Antibody Fv substitutions at the surface of ThiS

A glutamate in a loop of the target, the thiamine biosynthesis protein ThiS from Aliidiomarina minuta, is the most distinctive residue of the site, with the heavy chain of the starting antibody Fv gathered around it. All structures and effects on binding described here are computed, and none has been tested by experiment. Numbering runs sequentially along each chain.

Target sequence: MIAQLVLFIIRRFPVQIIFNQQRLEISTGLSISALLEQQNIPIQGVAVAVNNEVIPRSLWQEVGIQEQDQVAVFQAVAGG

Starting Fv: VH: QVQLQESGPGLVAPSQSLSITCTVSGFSLSIFRVNWVRQPPGKGLEWLGMIENSGSTYYNSALKSRLSISKDNSKSQVFLKMNSLHTDDTARYYCARDKIEGMAYWGQGTTVTVSS VL: DIVLTQSPASLSASVGETVTITCRASGNIYNELAWYQQKQGKSPQLLVYYASILADGVPSRFSGSGSGTQYSLKINSLQPDDFGSYYCQHHNGPRTFGGGTKLEIK

The two are predicted to dock like this:
Amino acid sequence: MIAQLVLFIIRRFPVQIIFNQQRLEISTGLSISALLEQQNIPIQGVAVAVNNEVIPRSLWQEVGIQEQDQVAVFQAVAGG
Amino acid sequence: QVQLQESGPGLVAPSQSLSITCTVSGFSLSIFRVNWVRQPPGKGLEWLGMIENSGSTYYNSALKSRLSISKDNSKSQVFLKMNSLHTDDTARYYCARDKIEGMAYWGQGTTVTVSS
Amino acid sequence: DIVLTQSPASLSASVGETVTITCRASGNIYNELAWYQQKQGKSPQLLVYYASILADGVPSRFSGSGSGTQYSLKINSLQPDDFGSYYCQHHNGPRTFGGGTKLEIK
Repeated sequence: MIAQLVLFIIRRFPVQIIFNQQRLEISTGLSISALLEQQNIPIQGVAVAVNNEVIPRSLWQEVGIQEQDQVAVFQAVAGG
Repeated sequence: QVQLQESGPGLVAPSQSLSITCTVSGFSLSIFRVNWVRQPPGKGLEWLGMIENSGSTYYNSALKSRLSISKDNSKSQVFLKMNSLHTDDTARYYCARDKIEGMAYWGQGTTVTVSS
Repeated sequence: DIVLTQSPASLSASVGETVTITCRASGNIYNELAWYQQKQGKSPQLLVYYASILADGVPSRFSGSGSGTQYSLKINSLQPDDFGSYYCQHHNGPRTFGGGTKLEIK
């Protein structure tokens, strides 16, 4: 029986993420809301996914951005 | 409103297994990770492990041979199992959810006594 | 695994005093440190994360500071409601807790 190797990702300051398919360095401790503000992204009509999971706007102040997160910001459905 | 509630057996004999259920409401387990923490009577907090939104699990290295964490997203439940109990495993067991980085939301905890 | 050493293990102070509790890590933890308050018979409550960021609803008389291996929680103008136990925690990798500090109000 081989012991299972468990590796935690050890973060370094500053944090690196993939933001809209590009590397981005950000401060640690940012929420989704804080990241959007830092990047000057208007929040109207915008959707956010973290690691392929769409995060409802009501949770943007609760979900923290982690090292190596894939963050996608895209236009929500227009019209209707 | 975010709530977590632990439910466990109360009294368990040594060498048996412990199973505790954390039932959550007000958030989705597909978005947030959940941690397990225990506290023996009169002692400090001990982190046991966590389950990520993806289902990946991580454990306290000193305990990981005896621990198993799983979840059922559709039932909003997280499960802690600990095998081969000792009297030293007597503690209050908590589940907790992060807000950004810290564990901001805690259950009330459930007391488990390991005694013959 | 990172070991966190809190000091002092206990202290007594009067209402209105300022106290500082320290947490030393066995290696660099890059500000990934939280502070919790636990009142007797209650669940822990988050005070600080990422060394210095106050959690929502925490009074400004609490402040966290530090870097590298040395971190502190400062409580200005102690109130009767501040007594209890305080824990630091490394919140990356194994999420270890410090041994705790019991604060008693004289």

This glutamate, target E62, forms a salt bridge with heavy R97, hydrogen bonds with heavy Y105 and the backbone of heavy I100, and lies against heavy F32 and K99. Nearby, heavy I31 rests on target I55 and L59, while light Y50 hydrogen bonds to target T28. Each variant is compared with the parent sequence, the best design up to that point.

The first variant, heavy I31L and Y58R with light Y50A, is predicted to be neutral and is not retained. The pose shifts, and heavy L31 keeps target I55 but exchanges L59 for E53. Light A50 gives up the hydrogen bond to target T28 and only grazes R12, while heavy position 58 makes no stable contact as either residue.

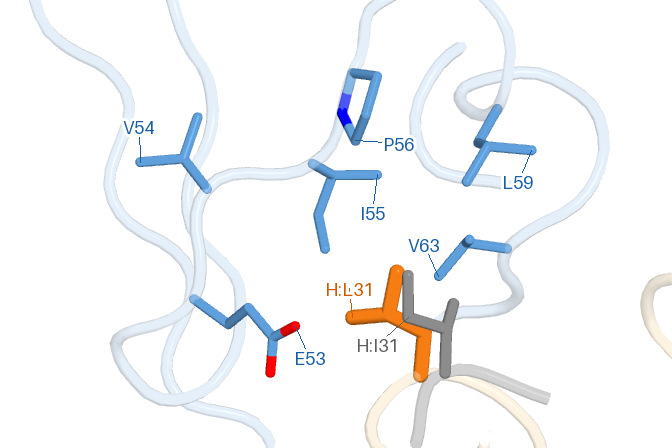
Heavy I31L near target E53, I55 and L59, with the old side chain in gray, the new one in orange and target residues in blue. These views use one predicted model apiece and draw its polar contacts as dashes; a bond that most other predictions lack is treated as absent in the text.

For heavy I31V and Y58V with light N92H, the predicted effect is negative, and the parent sequence stands. No reliable pose emerges. Valine may cover target I55 and L59 less well than isoleucine, but the other substitutions cannot be excluded, although neither position has a stable contact in the parent sequence.

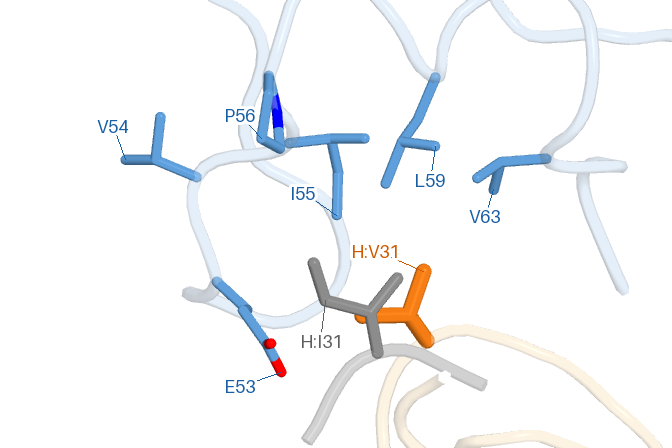
Heavy I31V with target I55, P56 and L59.

Heavy E52R alone is predicted to be advantageous and gives a new parent sequence. The glutamate has no lasting contact, whereas the arginine lightly touches target Q66, E67 and D69, an acidic stretch that probably prefers a positive neighbor. As the pose shifts, heavy R33 reaches target Q66 and the G64 backbone, and heavy N53 hydrogen bonds to the target V50 backbone. Light Y50 loses its hydrogen bond to target T28.

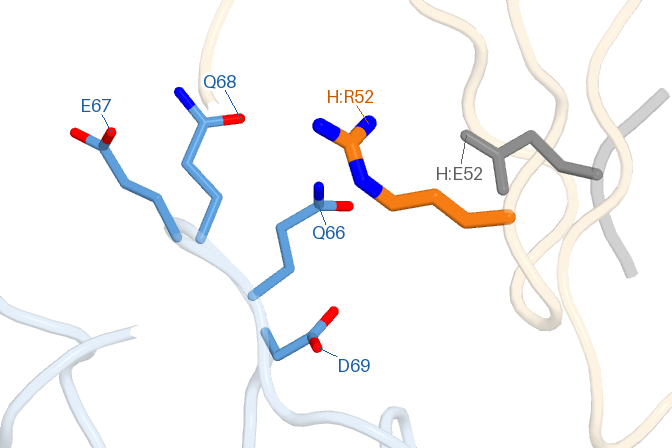
Heavy E52R with target Q66, E67, Q68 and D69.

Heavy I100Q with light Y50R and N92D is predicted to be severely damaging. The complex cannot be modeled with confidence. In the parent sequence, heavy I100 sits against target S31, E62 and G64, and the light-chain positions only brush the target. A polar glutamine may fit this seat poorly, unsettling the backbone hydrogen bond to target E62, though its effect is not isolated.

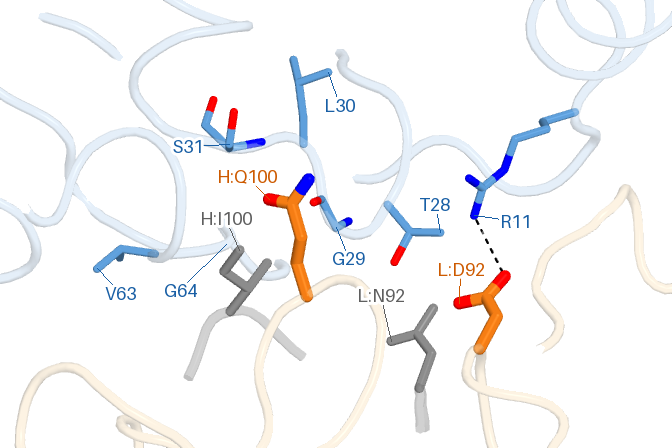
Heavy I100Q and light N92D with target T28, G29, S31 and G64.

The combination of heavy S30K, F32W and R52S is predicted to be strongly deleterious. Heavy W32 still covers target L59, E62 and V63, but heavy K30 meets E53 without the serine's hydrogen bond, and heavy S52 has no stable contact with the acidic stretch. The pose moves, and the salt bridge from heavy R97 to target E62 is lost. These polar losses could together explain the decline.

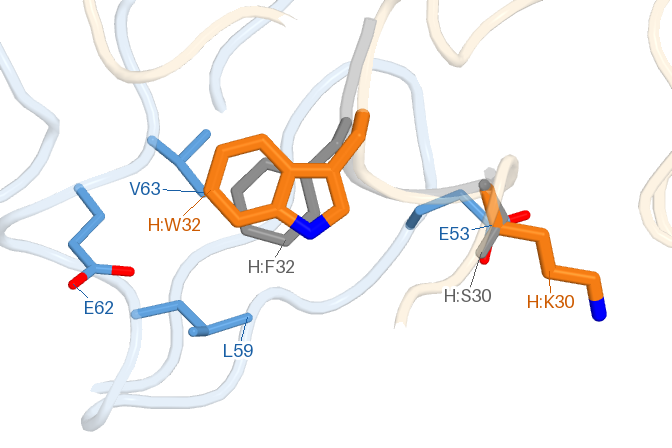
Heavy F32W and S30K with target E53, L59, E62 and V63.

With heavy I31F and light E32A and N92D, the predicted effect is strongly negative. No dependable pose is available to show the new contacts. The substitutions remove the hydrogen bond from light E32 to target T28, enlarge the side chain over target I55 and L59, and add a charge near target F13 and T28. Any of these could be responsible.

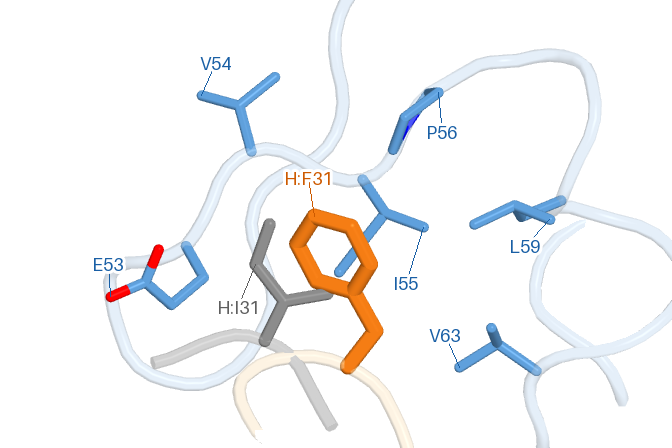
Heavy I31F with target I55, P56, L59 and V63.

Heavy I31F and I100Q with light N92D are predicted to be highly damaging, so the parent sequence remains in place. The placement of the Fv is uncertain, with both nonpolar contacts of the original isoleucines altered at once. Light N92D is common to this variant and two earlier ones that lack a reliable pose, which makes it suspect without establishing it as the cause.

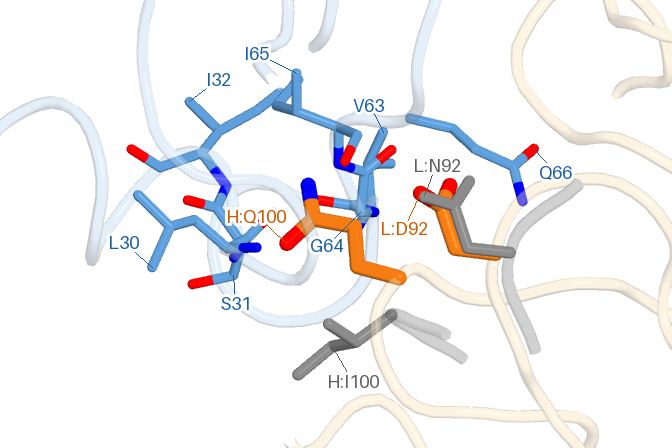
Heavy I100Q and light N92D, overlaid on the earlier design's pose, with target S31, V63, G64 and Q66.

The single substitution heavy K99V is predicted to be strongly deleterious. In the parent sequence, the lysine lies along target E62 and forms a salt bridge with it; with valine, no credible pose is obtained. A short, branched, uncharged side chain presumably supplies neither the reach nor the charge that suits this glutamate.

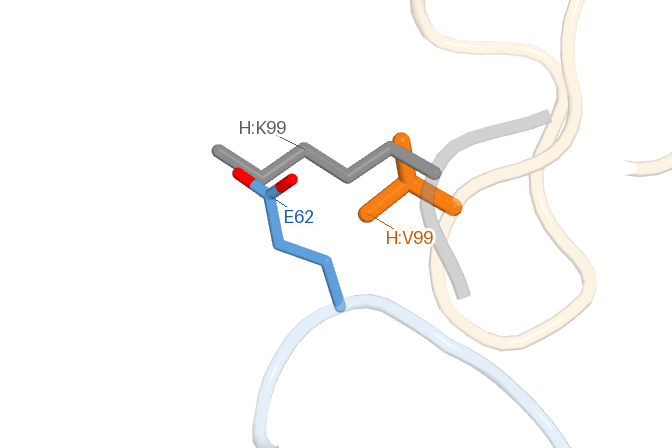
Heavy K99V with target E62.

Heavy R97S, also alone, has a large negative predicted effect and is discarded. Serine cannot reproduce the arginine's salt bridge to target E62, and the model settles on no clear pose. Heavy K99 is still present, suggesting that these basic residues cannot stand in for each other.

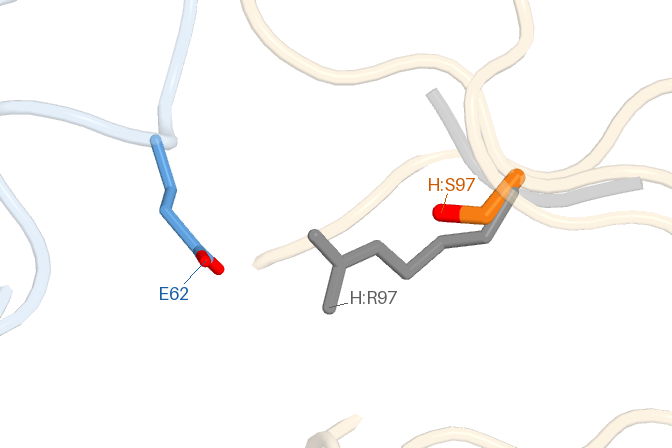
Heavy R97S, overlaid on the earlier design's pose, with target E62.

Heavy S30N and I31S with light Y30W are predicted to be very damaging. The pose is unresolved. A small polar serine is a plausible mismatch for target I55 and L59, but the variant also alters the hydrogen-bonding partner of target E53 and enlarges the light-chain ring lying on target F13.

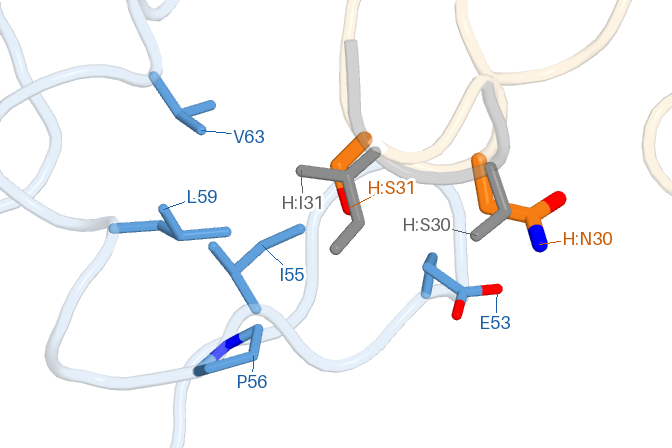
Heavy I31S and S30N, overlaid on the earlier design's pose, with target E53, I55 and L59.

Heavy R33D, S56N and E101A are together predicted to be beneficial, and all pass into the parent sequence. Heavy D33 keeps a hydrogen bond to target Q66 but not the arginine's bond to the G64 backbone. Heavy A101 only skims target G29, where the glutamate rests more fully, and heavy position 56 has no stable contact before or after. Elsewhere, heavy I100 leaves target G64, heavy R52 gains a salt bridge to target D69, and light R95 hydrogen bonds to target Q66. These new polar contacts may account for the gain, which cannot be assigned to one substitution.

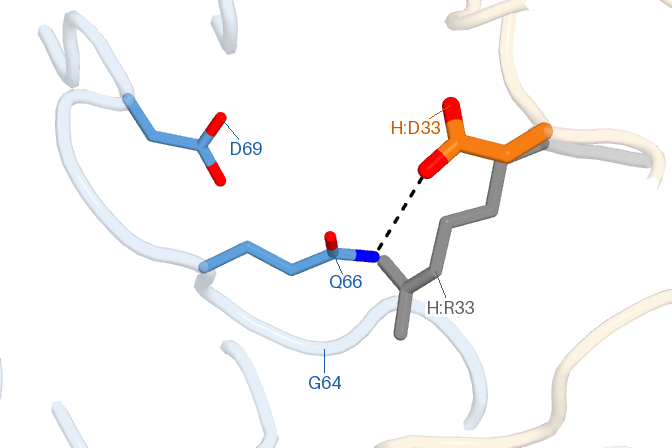
Heavy R33D with target G64, Q66 and D69.

For heavy I31F with light E32A and Y50R, the predicted effect is positive, and the variant becomes the parent sequence. Heavy F31 adds target P56 to the contacts with I55 and L59, as suits a broad ring on a nonpolar patch. Light A32 still rests on target T28. Light R50 trades the tyrosine's contact with target S27, T28 and G29 for a hydrogen bond to the T28 backbone and contact with G29 alone. Heavy S30 loses its hydrogen bond to target E53. Each substitution appears earlier in a poorly scoring variant, always with light N92D, so either that aspartate or the different parent sequence may explain the contrast.

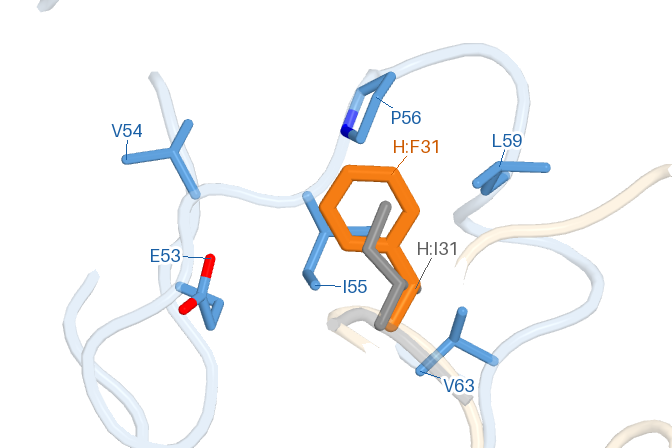
Heavy I31F with target E53, I55, P56 and L59.

Heavy R52E is predicted to be severely deleterious. It removes the arginine that lies on target Q66 and pairs with D69, and no trustworthy pose remains. Glutamate is probably repelled by target D69, consistent with the earlier gain from the opposite substitution.

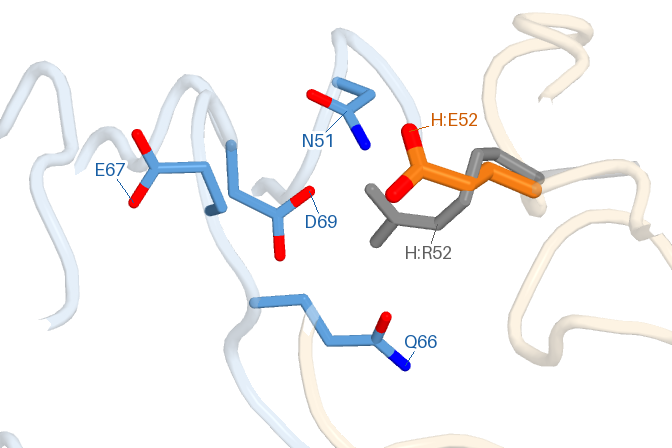
Heavy R52E, overlaid on the earlier design's pose, with target N51, Q66, E67 and D69.

Light Y30R is predicted to be markedly damaging and is not kept. The arginine retains the tyrosine's contact with target P14 and adds F13, while heavy I100 loses contact with target L30. These changes do not readily explain so large a decline, although a positive charge may be unwelcome near target R11 and R12.

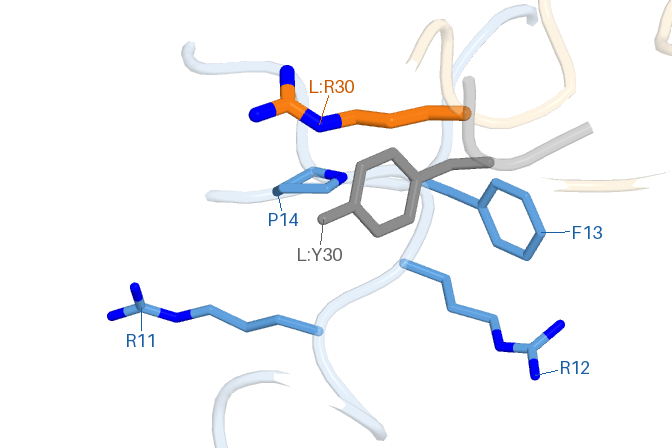
Light Y30R with target R11, R12, F13 and P14.

The framework substitution light Y49L is predicted to be tolerated, leaving the parent sequence unchanged. The tyrosine only grazes target G29 and the leucine has no stable contact, so little appears to be at stake. Heavy F31 gains contact with target E53 without evident benefit.

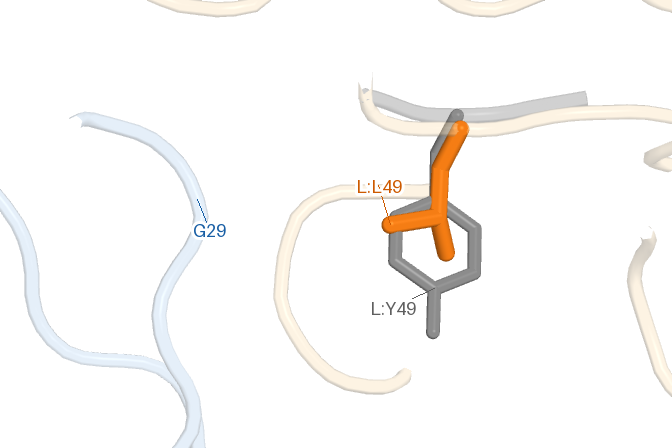
Light Y49L with target G29.

Heavy Y58H is predicted to be neutral and is not adopted. The shorter histidine loses the tyrosine's hydrogen bond to target Q68, suggesting that this bond contributes little.

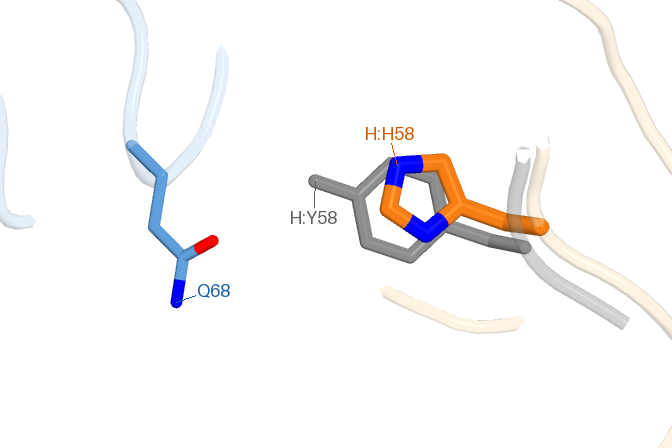
Heavy Y58H with target Q68.

The best design overall carries heavy I31F, R33D, E52R, S56N and E101A with light E32A and Y50R. It is predicted to be far better than the starting Fv, and its interface is modeled with confidence.

Final Fv: VH: QVQLQESGPGLVAPSQSLSITCTVSGFSLSFFDVNWVRQPPGKGLEWLGMIRNSGNTYYNSALKSRLSISKDNSKSQVFLKMNSLHTDDTARYYCARDKIAGMAYWGQGTTVTVSS VL: DIVLTQSPASLSASVGETVTITCRASGNIYNALAWYQQKQGKSPQLLVYRASILADGVPSRFSGSGSGTQYSLKINSLQPDDFGSYYCQHHNGPRTFGGGTKLEIK

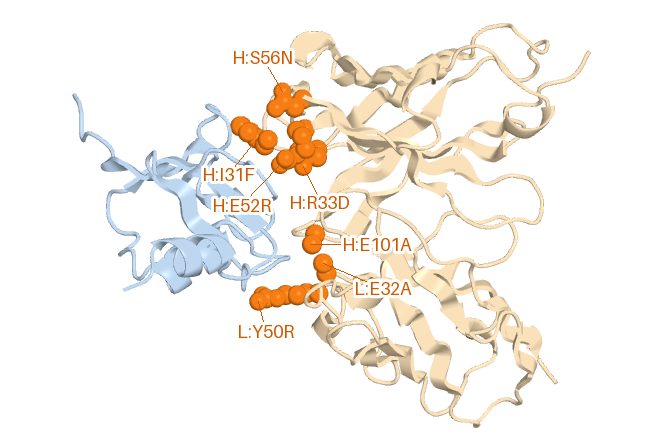
The final complex, with the target in pale blue, the Fv in pale orange and side chains that differ from the start as orange spheres.

The predictions favor long, basic side chains facing this target's acidic residues: heavy R97 and K99 at target E62, and heavy R52 at target D69. Single substitutions support each of these. With less direct evidence, they favor sizable nonpolar residues at heavy 31 and 32 over target I55, P56, L59 and V63, and heavy I100 against target L30 and S31, its backbone bonded to E62. Polar groups complete the modeled interface, with heavy D33 and D98 and light R95 at target Q66, heavy N53 at target V50 and N51, and light R50 at the target T28 backbone. Light 49 and heavy 58 appear permissive. The predictions argue against short, uncharged residues at heavy 97 or 99, glutamate at heavy 52 and arginine in place of light Y30. Light N92D and polar residues at heavy 31 or 100 also warrant caution, although they are seen only in combinations.